Student: The target is a NUDIX hydrolase from Propionibacteriales, with this sequence: MAADCLFTDQAGRLLVLDPPYKPTWDLPGGAVEQDESPRRAAQREVEEEIGLVVEPGALLAVDWVPQFGDFTEVVAFIFDGGVLTPSEIDRIALDPTEASAIRFVQLAEAEQLLDSNQYARVAAALDSLALSTTAYLENGSAPL

The starting design is a 63-residue minibinder: MSAPQWYALLPVRRRQKQLKREHPGIDPQEMVELINRLMREGGPKSKAEAERLIAELEEIARR

Co-folded model of the target and the binder:
């Protein structure tokens, strides 16, 4: 399982991180550990990566990602991280082994930075945020 | 569609973060550089390659 938080700024732009170990960008988040809920994993990862202690809000998306080759299936969770104020943004402290940079981007720019599966999940999560719903996805798409 | 690179790294990243907590005296940059080098080569292509990468990370932590 994986768990991320969707943060926006007061202009509605998405927070994305530039990891030092791969070319594509990510939301704050990561792997769920043994005996850890996805919500606690998202909270832990956010603190580790950007130095903010947050309580994750509503579940925005759950995405079942099928097995590919001999890699197992994954369930990915996106929680609402909330709207960051300028003072909260000023307190962001990156762990440079987790992220070399951050950006606040519009969804169209996020398409250029995220891999296509993550982008699809993030786009659905942003829609869910606006509608106060939760999206169920299979490989980035609503099955119905 | 190609597999997302993030999901191929998921078990590797979990283990890397565990090792960082278990061995606070190690230089975490060596692990980052190892992963980055493999990702420039297209990342792990199989579960076996991911497991070999985990074993290399564990070796770094034992130094």
């Amino acid at each position: 399982m994986a768990a991320d938080c969707l943060f926006t700024d007061q202009a509605g732009r998405l927070l994305v991180l530039d990891p030092p170990y791969k070319p594509t960008w990510d939301l704050p988040g990561g792997a769920v550990e043994q005996d850890e809920s996805p919500r606690r994993a998202a909270q832990r990862e956010v603190e580790e990566e950007i130095g903010l202690v947050v309580e994750p809000g509503a579940l925005l998306a759950v995405d079942w990602v099928p097995q590919f080759g001999d890699f197992t299936e994954v369930v990915a969770f996106i929680f609402d991280g909330g709207v960051l104020t300028p003072s909260e943004i000023d307190r962001i402290a990156l762990d440079p082994t987790e992220a070399s940079a951050i950006r606040f981007v519009q969804l169209a720019e996020a398409e250029q930075l995220l891999d296509s599966n993550q982008y699809a999940r993030v786009a659905a999560a942003l829609d869910s945020l606006a509608l106060s719903t939760t999206a169920y996805l299979e490989n980035g798409s609503a099955p119905l | 569609m190609s597999a997302p690179q993030w999901y191929a790294l998921l078990p590797v990243r979990r283990r890397q973060k565990q090792l960082k907590r278990e061995h606070p005296g190690i230089d975490p940059q060596e692990m980052v550089e190892l992963i980055n080098r493999l990702m420039r080569e297209g990342g792990p292509k199989s579960k076996a390659e991911a497991e070999r990468l985990i074993a290399e990370l564990e070796e770094i932590a034992r130094r």

How does it sit on the target?

Tutor: All structures and outcomes here are computed predictions, untested by experiment. The binder's first helix sets W6, Y7, A8 and L10 against a nonpolar patch made of target A2, A31, V65, F71 and V74. Further along, binder R13, K17, K20 and R21 form salt bridges with an acidic region. The second helix covers target P20, Y21 and T97, and the third reaches target D70.

Student: What happens with Y to F at position 7 together with L to Q at position 10?

Tutor: In the first helix, Y7 rests on target V65, and L10 on target A2, A31 and V74. The modelled interaction gets much weaker, with no reliable placement of the binder. A polar glutamine may suit that greasy patch poorly, but the missing tyrosine hydroxyl could also matter.

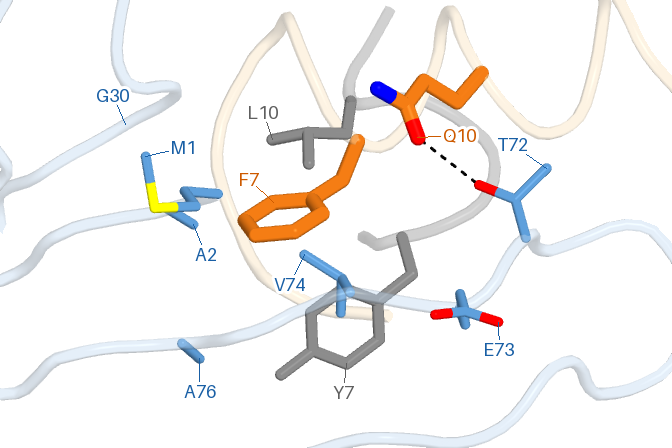
Y to F at position 7 and L to Q at position 10, with old side chains gray, new ones orange, and target residues including A2 and V74 blue. Each close-up shows one of several predicted models, with close polar atoms joined by dashes; only those that persist from model to model count as bonds in the text.

Student: And K to Q at position 45?

Tutor: This loop lysine only grazes target F71. The substitution is predicted to be strongly deleterious and leaves the binding position uncertain. So faint a contact does not explain that.

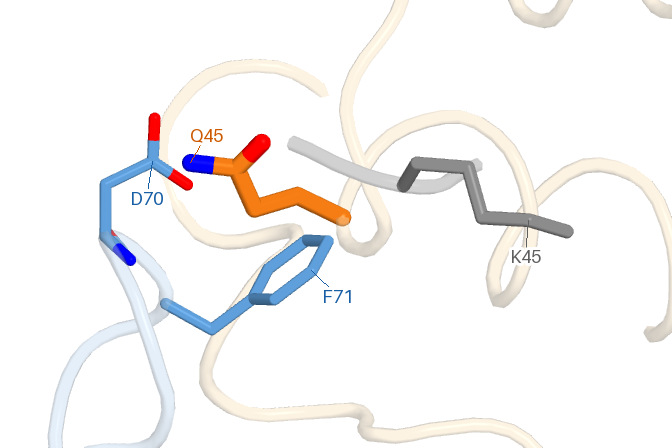
K to Q at position 45, overlaid on the earlier pose beside target D70 and F71.

Student: How about R to M at position 21?

Tutor: R21, in the first helix, pairs with target E33 and E48, though it lies near the target's positive R44. The mutant is predicted to bind more weakly and has no dependable pose. Losing the salt bridges probably outweighs any relief from repulsion.

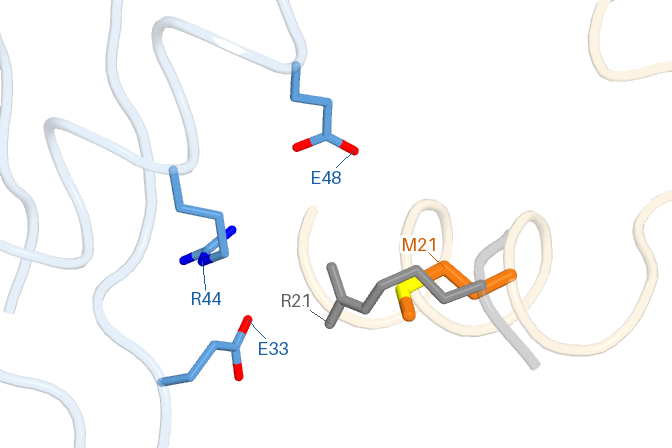
R to M at position 21, with target E33, R44 and E48.

Student: What does Q to Y at position 18 do?

Tutor: Q18, on the same helix, just brushes target E33. The modelled interface deteriorates sharply, and no clear arrangement emerges. The contacts offer little explanation.

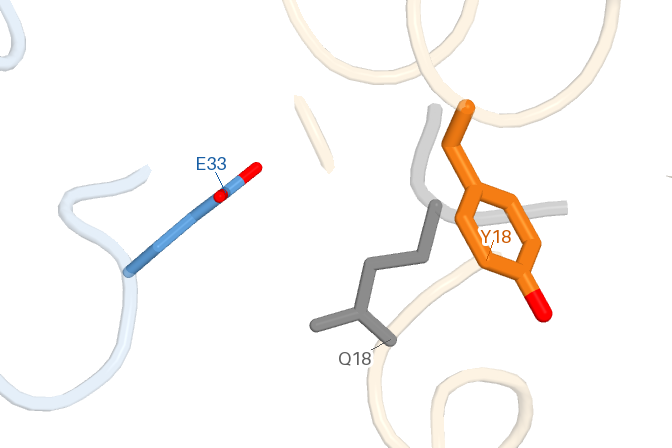
Q to Y at position 18, overlaid on the earlier pose beside target E33.

Student: And N to L at position 36?

Tutor: From the second helix, N36 hydrogen-bonds to the target's P20 backbone and leans on its Y21. This is expected to hurt badly. The binder cannot be placed with confidence, perhaps because leucine's side chain cannot supply that bond.

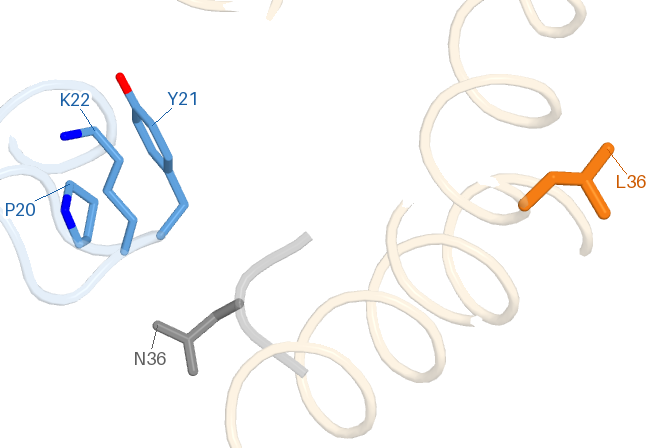
N to L at position 36, overlaid on the earlier pose near target P20, Y21 and K22.

Student: What about Q to R at position 18 plus R to E at position 21?

Tutor: Both original residues meet target E33, and binder R21 also pairs with target E48. Predicted binding is far weaker, without a trustworthy pose. Glutamate would plausibly repel those acids, although either substitution could contribute.

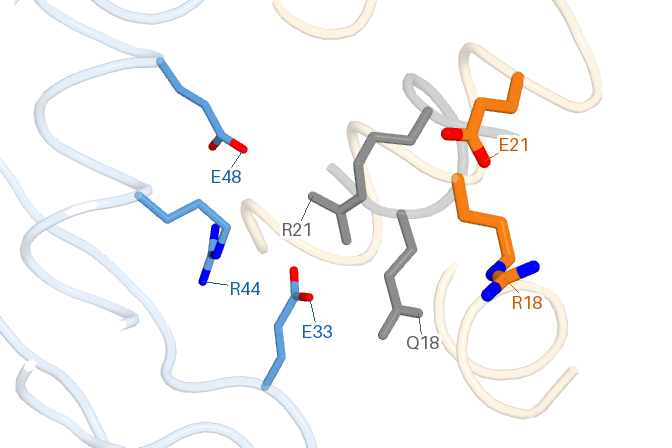
Q to R at position 18 and R to E at position 21, overlaid on the earlier pose near target E33, R44 and E48.

Student: And R to F at position 13?

Tutor: R13, in the first helix, lies against target Y21, hydrogen-bonds to it, and forms a salt bridge with target E98. The modelled interaction gets weaker and its geometry becomes uncertain. Phenylalanine might preserve the packing, but it can replace neither polar interaction.

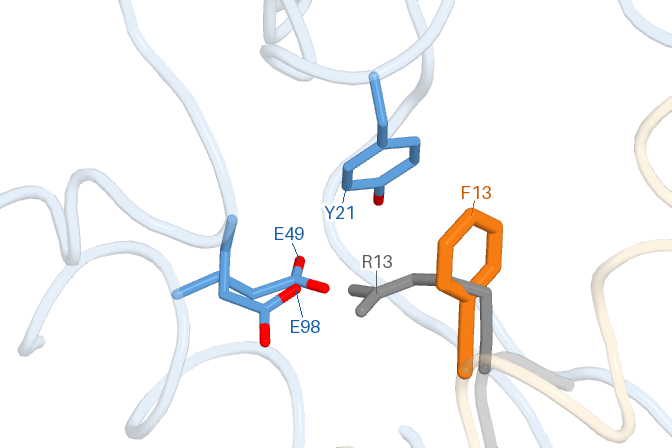
R to F at position 13, with target Y21, E49 and E98.

Student: How does P to A at position 28 fare?

Tutor: P28, in the second helix, sits against target T97. The mutant is predicted to bind more tightly and becomes the best design so far. Alanine keeps that contact. Elsewhere, binder Q5 gains a hydrogen bond to target T24, binder W6 trades target A2 for Q118 and R121, and binder K47 loses its packing against target D70. Removing the rigid proline may let the binder settle differently.

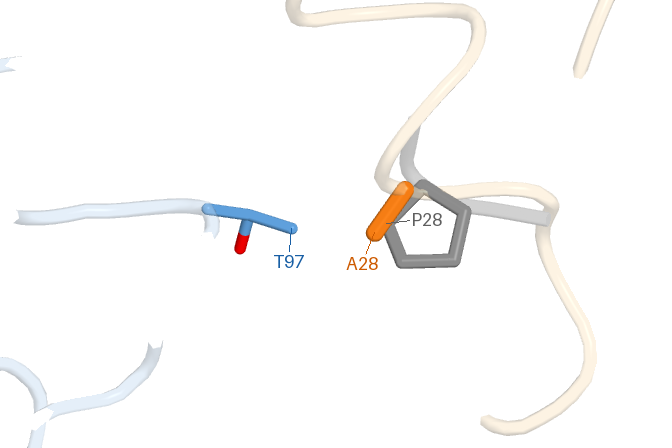
P to A at position 28, with target T97.

Student: From there, what about A to L at position 28?

Tutor: That alanine touches target T97. With leucine, the modelled interface deteriorates greatly and no convincing pose remains. The spot probably has room only for something small.

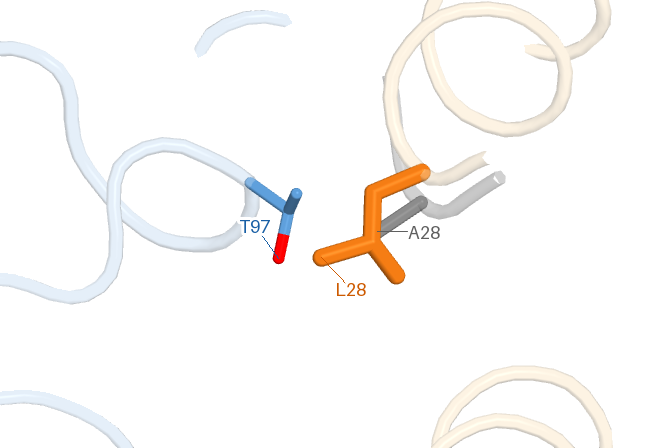
A to L at position 28, with target T97.

Student: And Q to H at position 18?

Tutor: The glutamine still only skims target E33. Histidine is predicted to be highly deleterious, leaving the binder's placement unresolved. Again, the contacts do not say why.

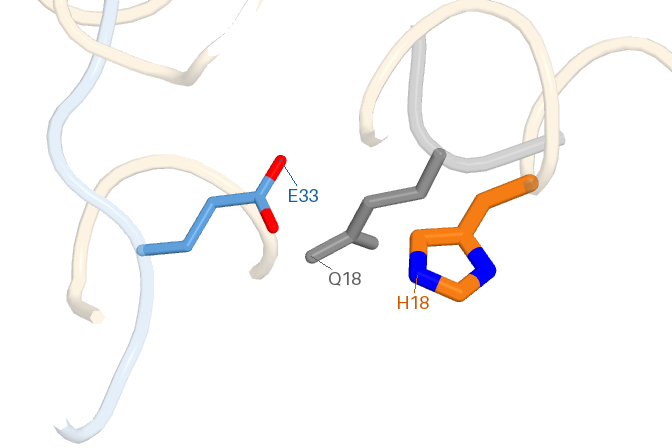
Q to H at position 18, overlaid on the earlier pose beside target E33.

Student: What comes of L to R at position 9?

Tutor: L9, in the first helix, nestles against target Y21 and K22. The modelled interaction gets much weaker, with no settled pose. Arginine likely spoils nonpolar packing while bringing positive charge near the target's lysine.

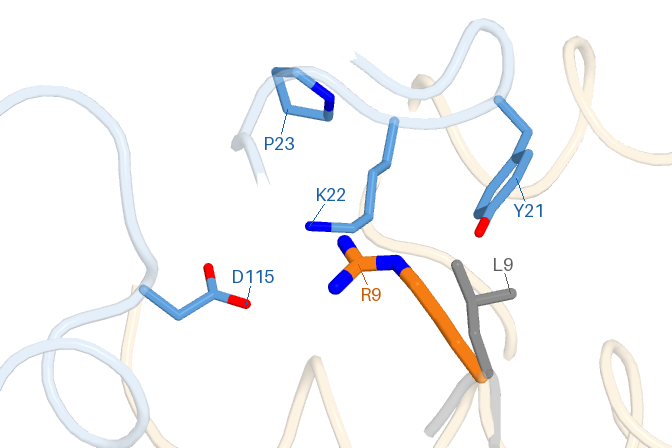
L to R at position 9, with target Y21, K22, P23 and D115.

Student: What about K to Q at position 45 with S to T at position 46?

Tutor: Both loop residues lightly touch target F71, and the serine also grazes target D70. The pair is predicted to be beneficial, so both are carried forward. Their own contacts stay faint, but binder P4 now meets target D115, binder Q5 rests on target T24, and binder Y7 hydrogen-bonds to the target's F68 backbone. The glutamine alone is very unfavorable in the starting design, but positions 28 and 46 both differ here, so threonine cannot take sole credit.

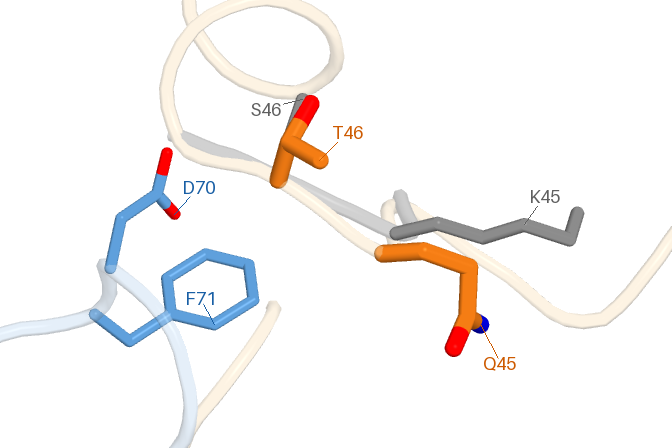
K to Q at position 45 and S to T at position 46, with target D70 and F71.

Student: And V to Y at position 32?

Tutor: V32, in the second helix, contacts target P20 and T97. This mutant is predicted to bind far more weakly. Tyrosine keeps both partners, but binder P4 and Q5 lose contacts while binder W6 and M39 gain some. The larger ring may nudge the whole binder into a poorer fit.

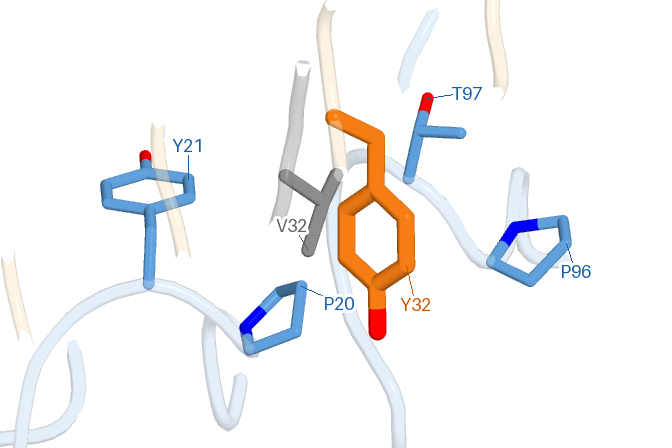
V to Y at position 32, with target P20, Y21, P96 and T97.

Student: What does P to A at position 4 do?

Tutor: P4, early in the first helix, lies against target D115. The modelled interface improves, making this the best design so far. Alanine meets target F68 instead. Binder Y7 gains packing with target V65 and a hydrogen bond to the target's P66 backbone, and binder M1 reaches target K22, while binder Q5 loses its bonds to target T24. Alanine possibly lets this end of the helix sit better against the target's loop.

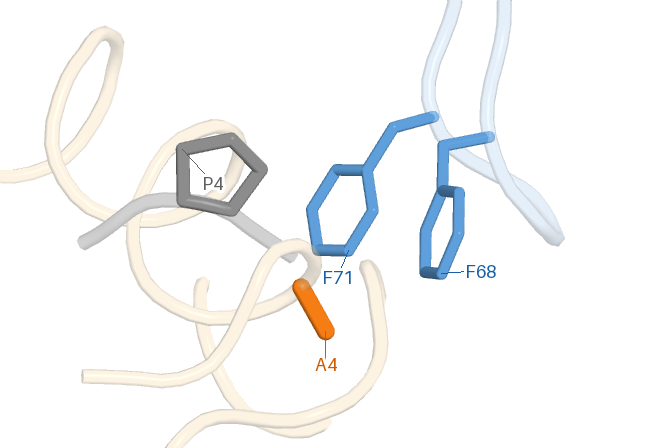
P to A at position 4, with the old binder overlaid on the new pose near target F68 and F71.

Student: And Q to V at position 18?

Tutor: The glutamine's contact with target E33 remains marginal. Valine is expected to hurt greatly, and yields no credible pose. It is a poor helix former, but with tyrosine and histidine also unfavorable, glutamine's flexible, polar side chain may matter in a way the contacts miss.

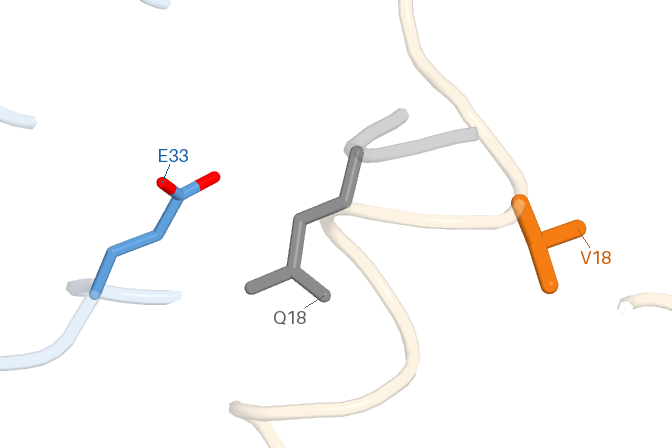
Q to V at position 18, overlaid on the earlier pose beside target E33.

Student: How about Q to H at position 16 and K to I at position 20?

Tutor: In the first helix, Q16 has no consistent partner, whereas K20 forms salt bridges with target D95 and E98 and a hydrogen bond with target T97. The modelled interaction gets far weaker. Both new residues merely brush target T97. Losing the lysine's bonds is the likelier cause, though the substitutions are not separated.

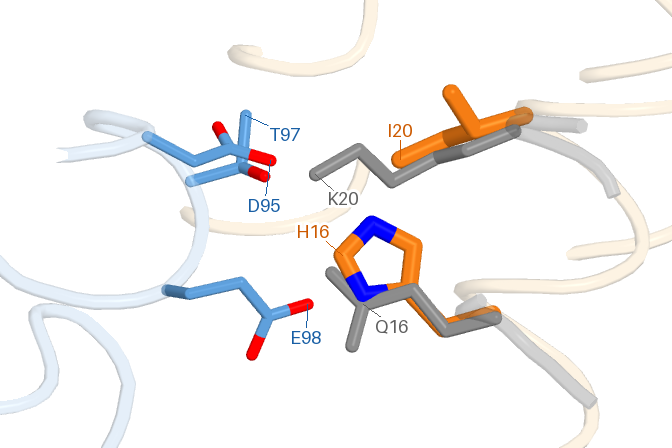
Q to H at position 16 and K to I at position 20, with target D95, T97 and E98.

Student: And Y to W at position 7?

Tutor: Binder Y7 now fits among target V65, P66, Q67, F68, F71 and V74. The substitution is predicted to be deleterious. Tryptophan retains the backbone hydrogen bond but loses packing with target P66, Q67 and V74, suggesting that its larger ring matches this pocket less well.

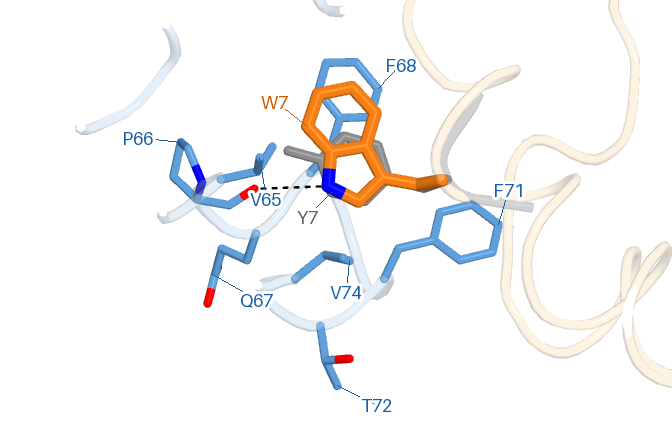
Y to W at position 7, with target residues including V65, P66, F68 and F71.

Student: What about N to Q at position 36?

Tutor: The asparagine still bonds to the target's P20 backbone and touches its Y21. The change is predicted to be neutral and is not kept. Glutamine preserves both contacts and adds packing against target P20, so either amide seems able to do the job.

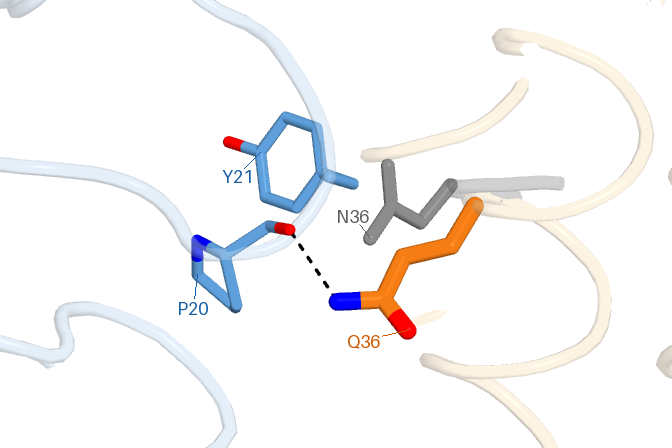
N to Q at position 36, with target P20 and Y21.

Student: And R to K at position 21 with N to L at position 36?

Tutor: The arginine pairs with target E33 and E48, and the asparagine engages target P20 and Y21. The mutant is predicted to bind more weakly. Lysine finds no lasting partner despite its charge, and leucine stays against target Y21 without the backbone hydrogen bond. Either loss could be responsible.

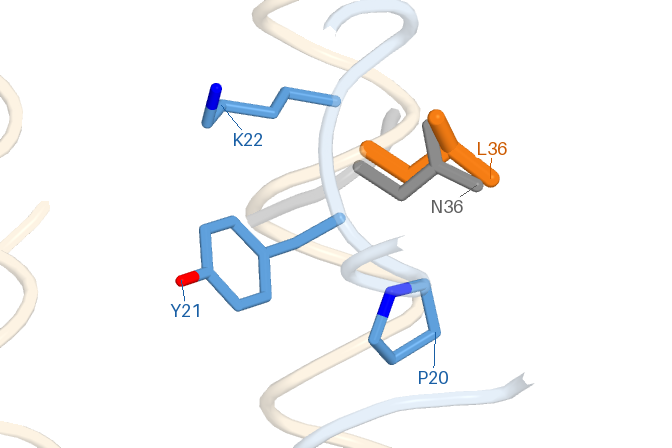
N to L at position 36, with target P20, Y21 and K22.

Student: Which design is best overall?

Tutor: The one with P to A at positions 4 and 28, K to Q at position 45 and S to T at position 46. It is predicted to bind much more tightly than the start, with a confidently modelled interface. Its sequence is: MSAAQWYALLPVRRRQKQLKREHPGIDAQEMVELINRLMREGGPQTKAEAERLIAELEEIARR

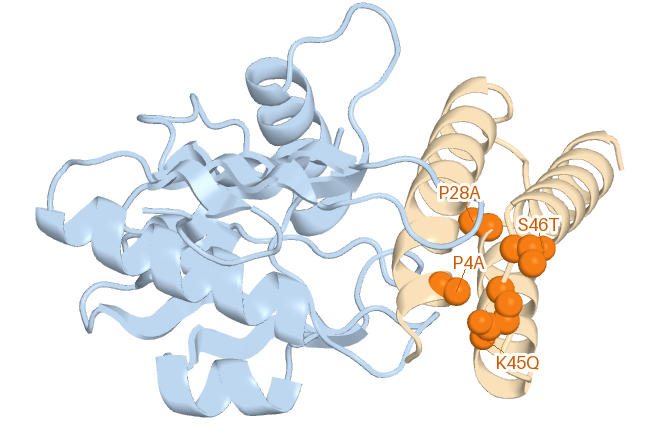
The whole final complex, with the target pale blue, the binder pale orange, and side chains that differ from the start as orange spheres.

Student: So what does this target want from a binder?

Tutor: The predictions favor a helix that is nonpolar at one end and positive further along. Binder Y7 and L10 cover the patch around target V74, with tyrosine preferred to tryptophan at position 7, and binder L9 rests on target Y21 and K22. Binder R13, K17, K20 and R21 engage target E33, E45, E48, E49, D95 and E98, although the case for binder K17 rests on contacts alone.

On the second helix, they favor compact side chains facing target T97, alanine at position 28 and valine at 32, and an amide at 36 to bond with the target's P20 backbone. They also prefer alanine to proline at position 4 and, for unclear reasons, glutamine at 18, while the loop substitutions at 45 and 46 are supported only as a pair. They argue against removing the positive charges, putting polar or charged groups into the nonpolar contacts, and adding bulk beside target T97.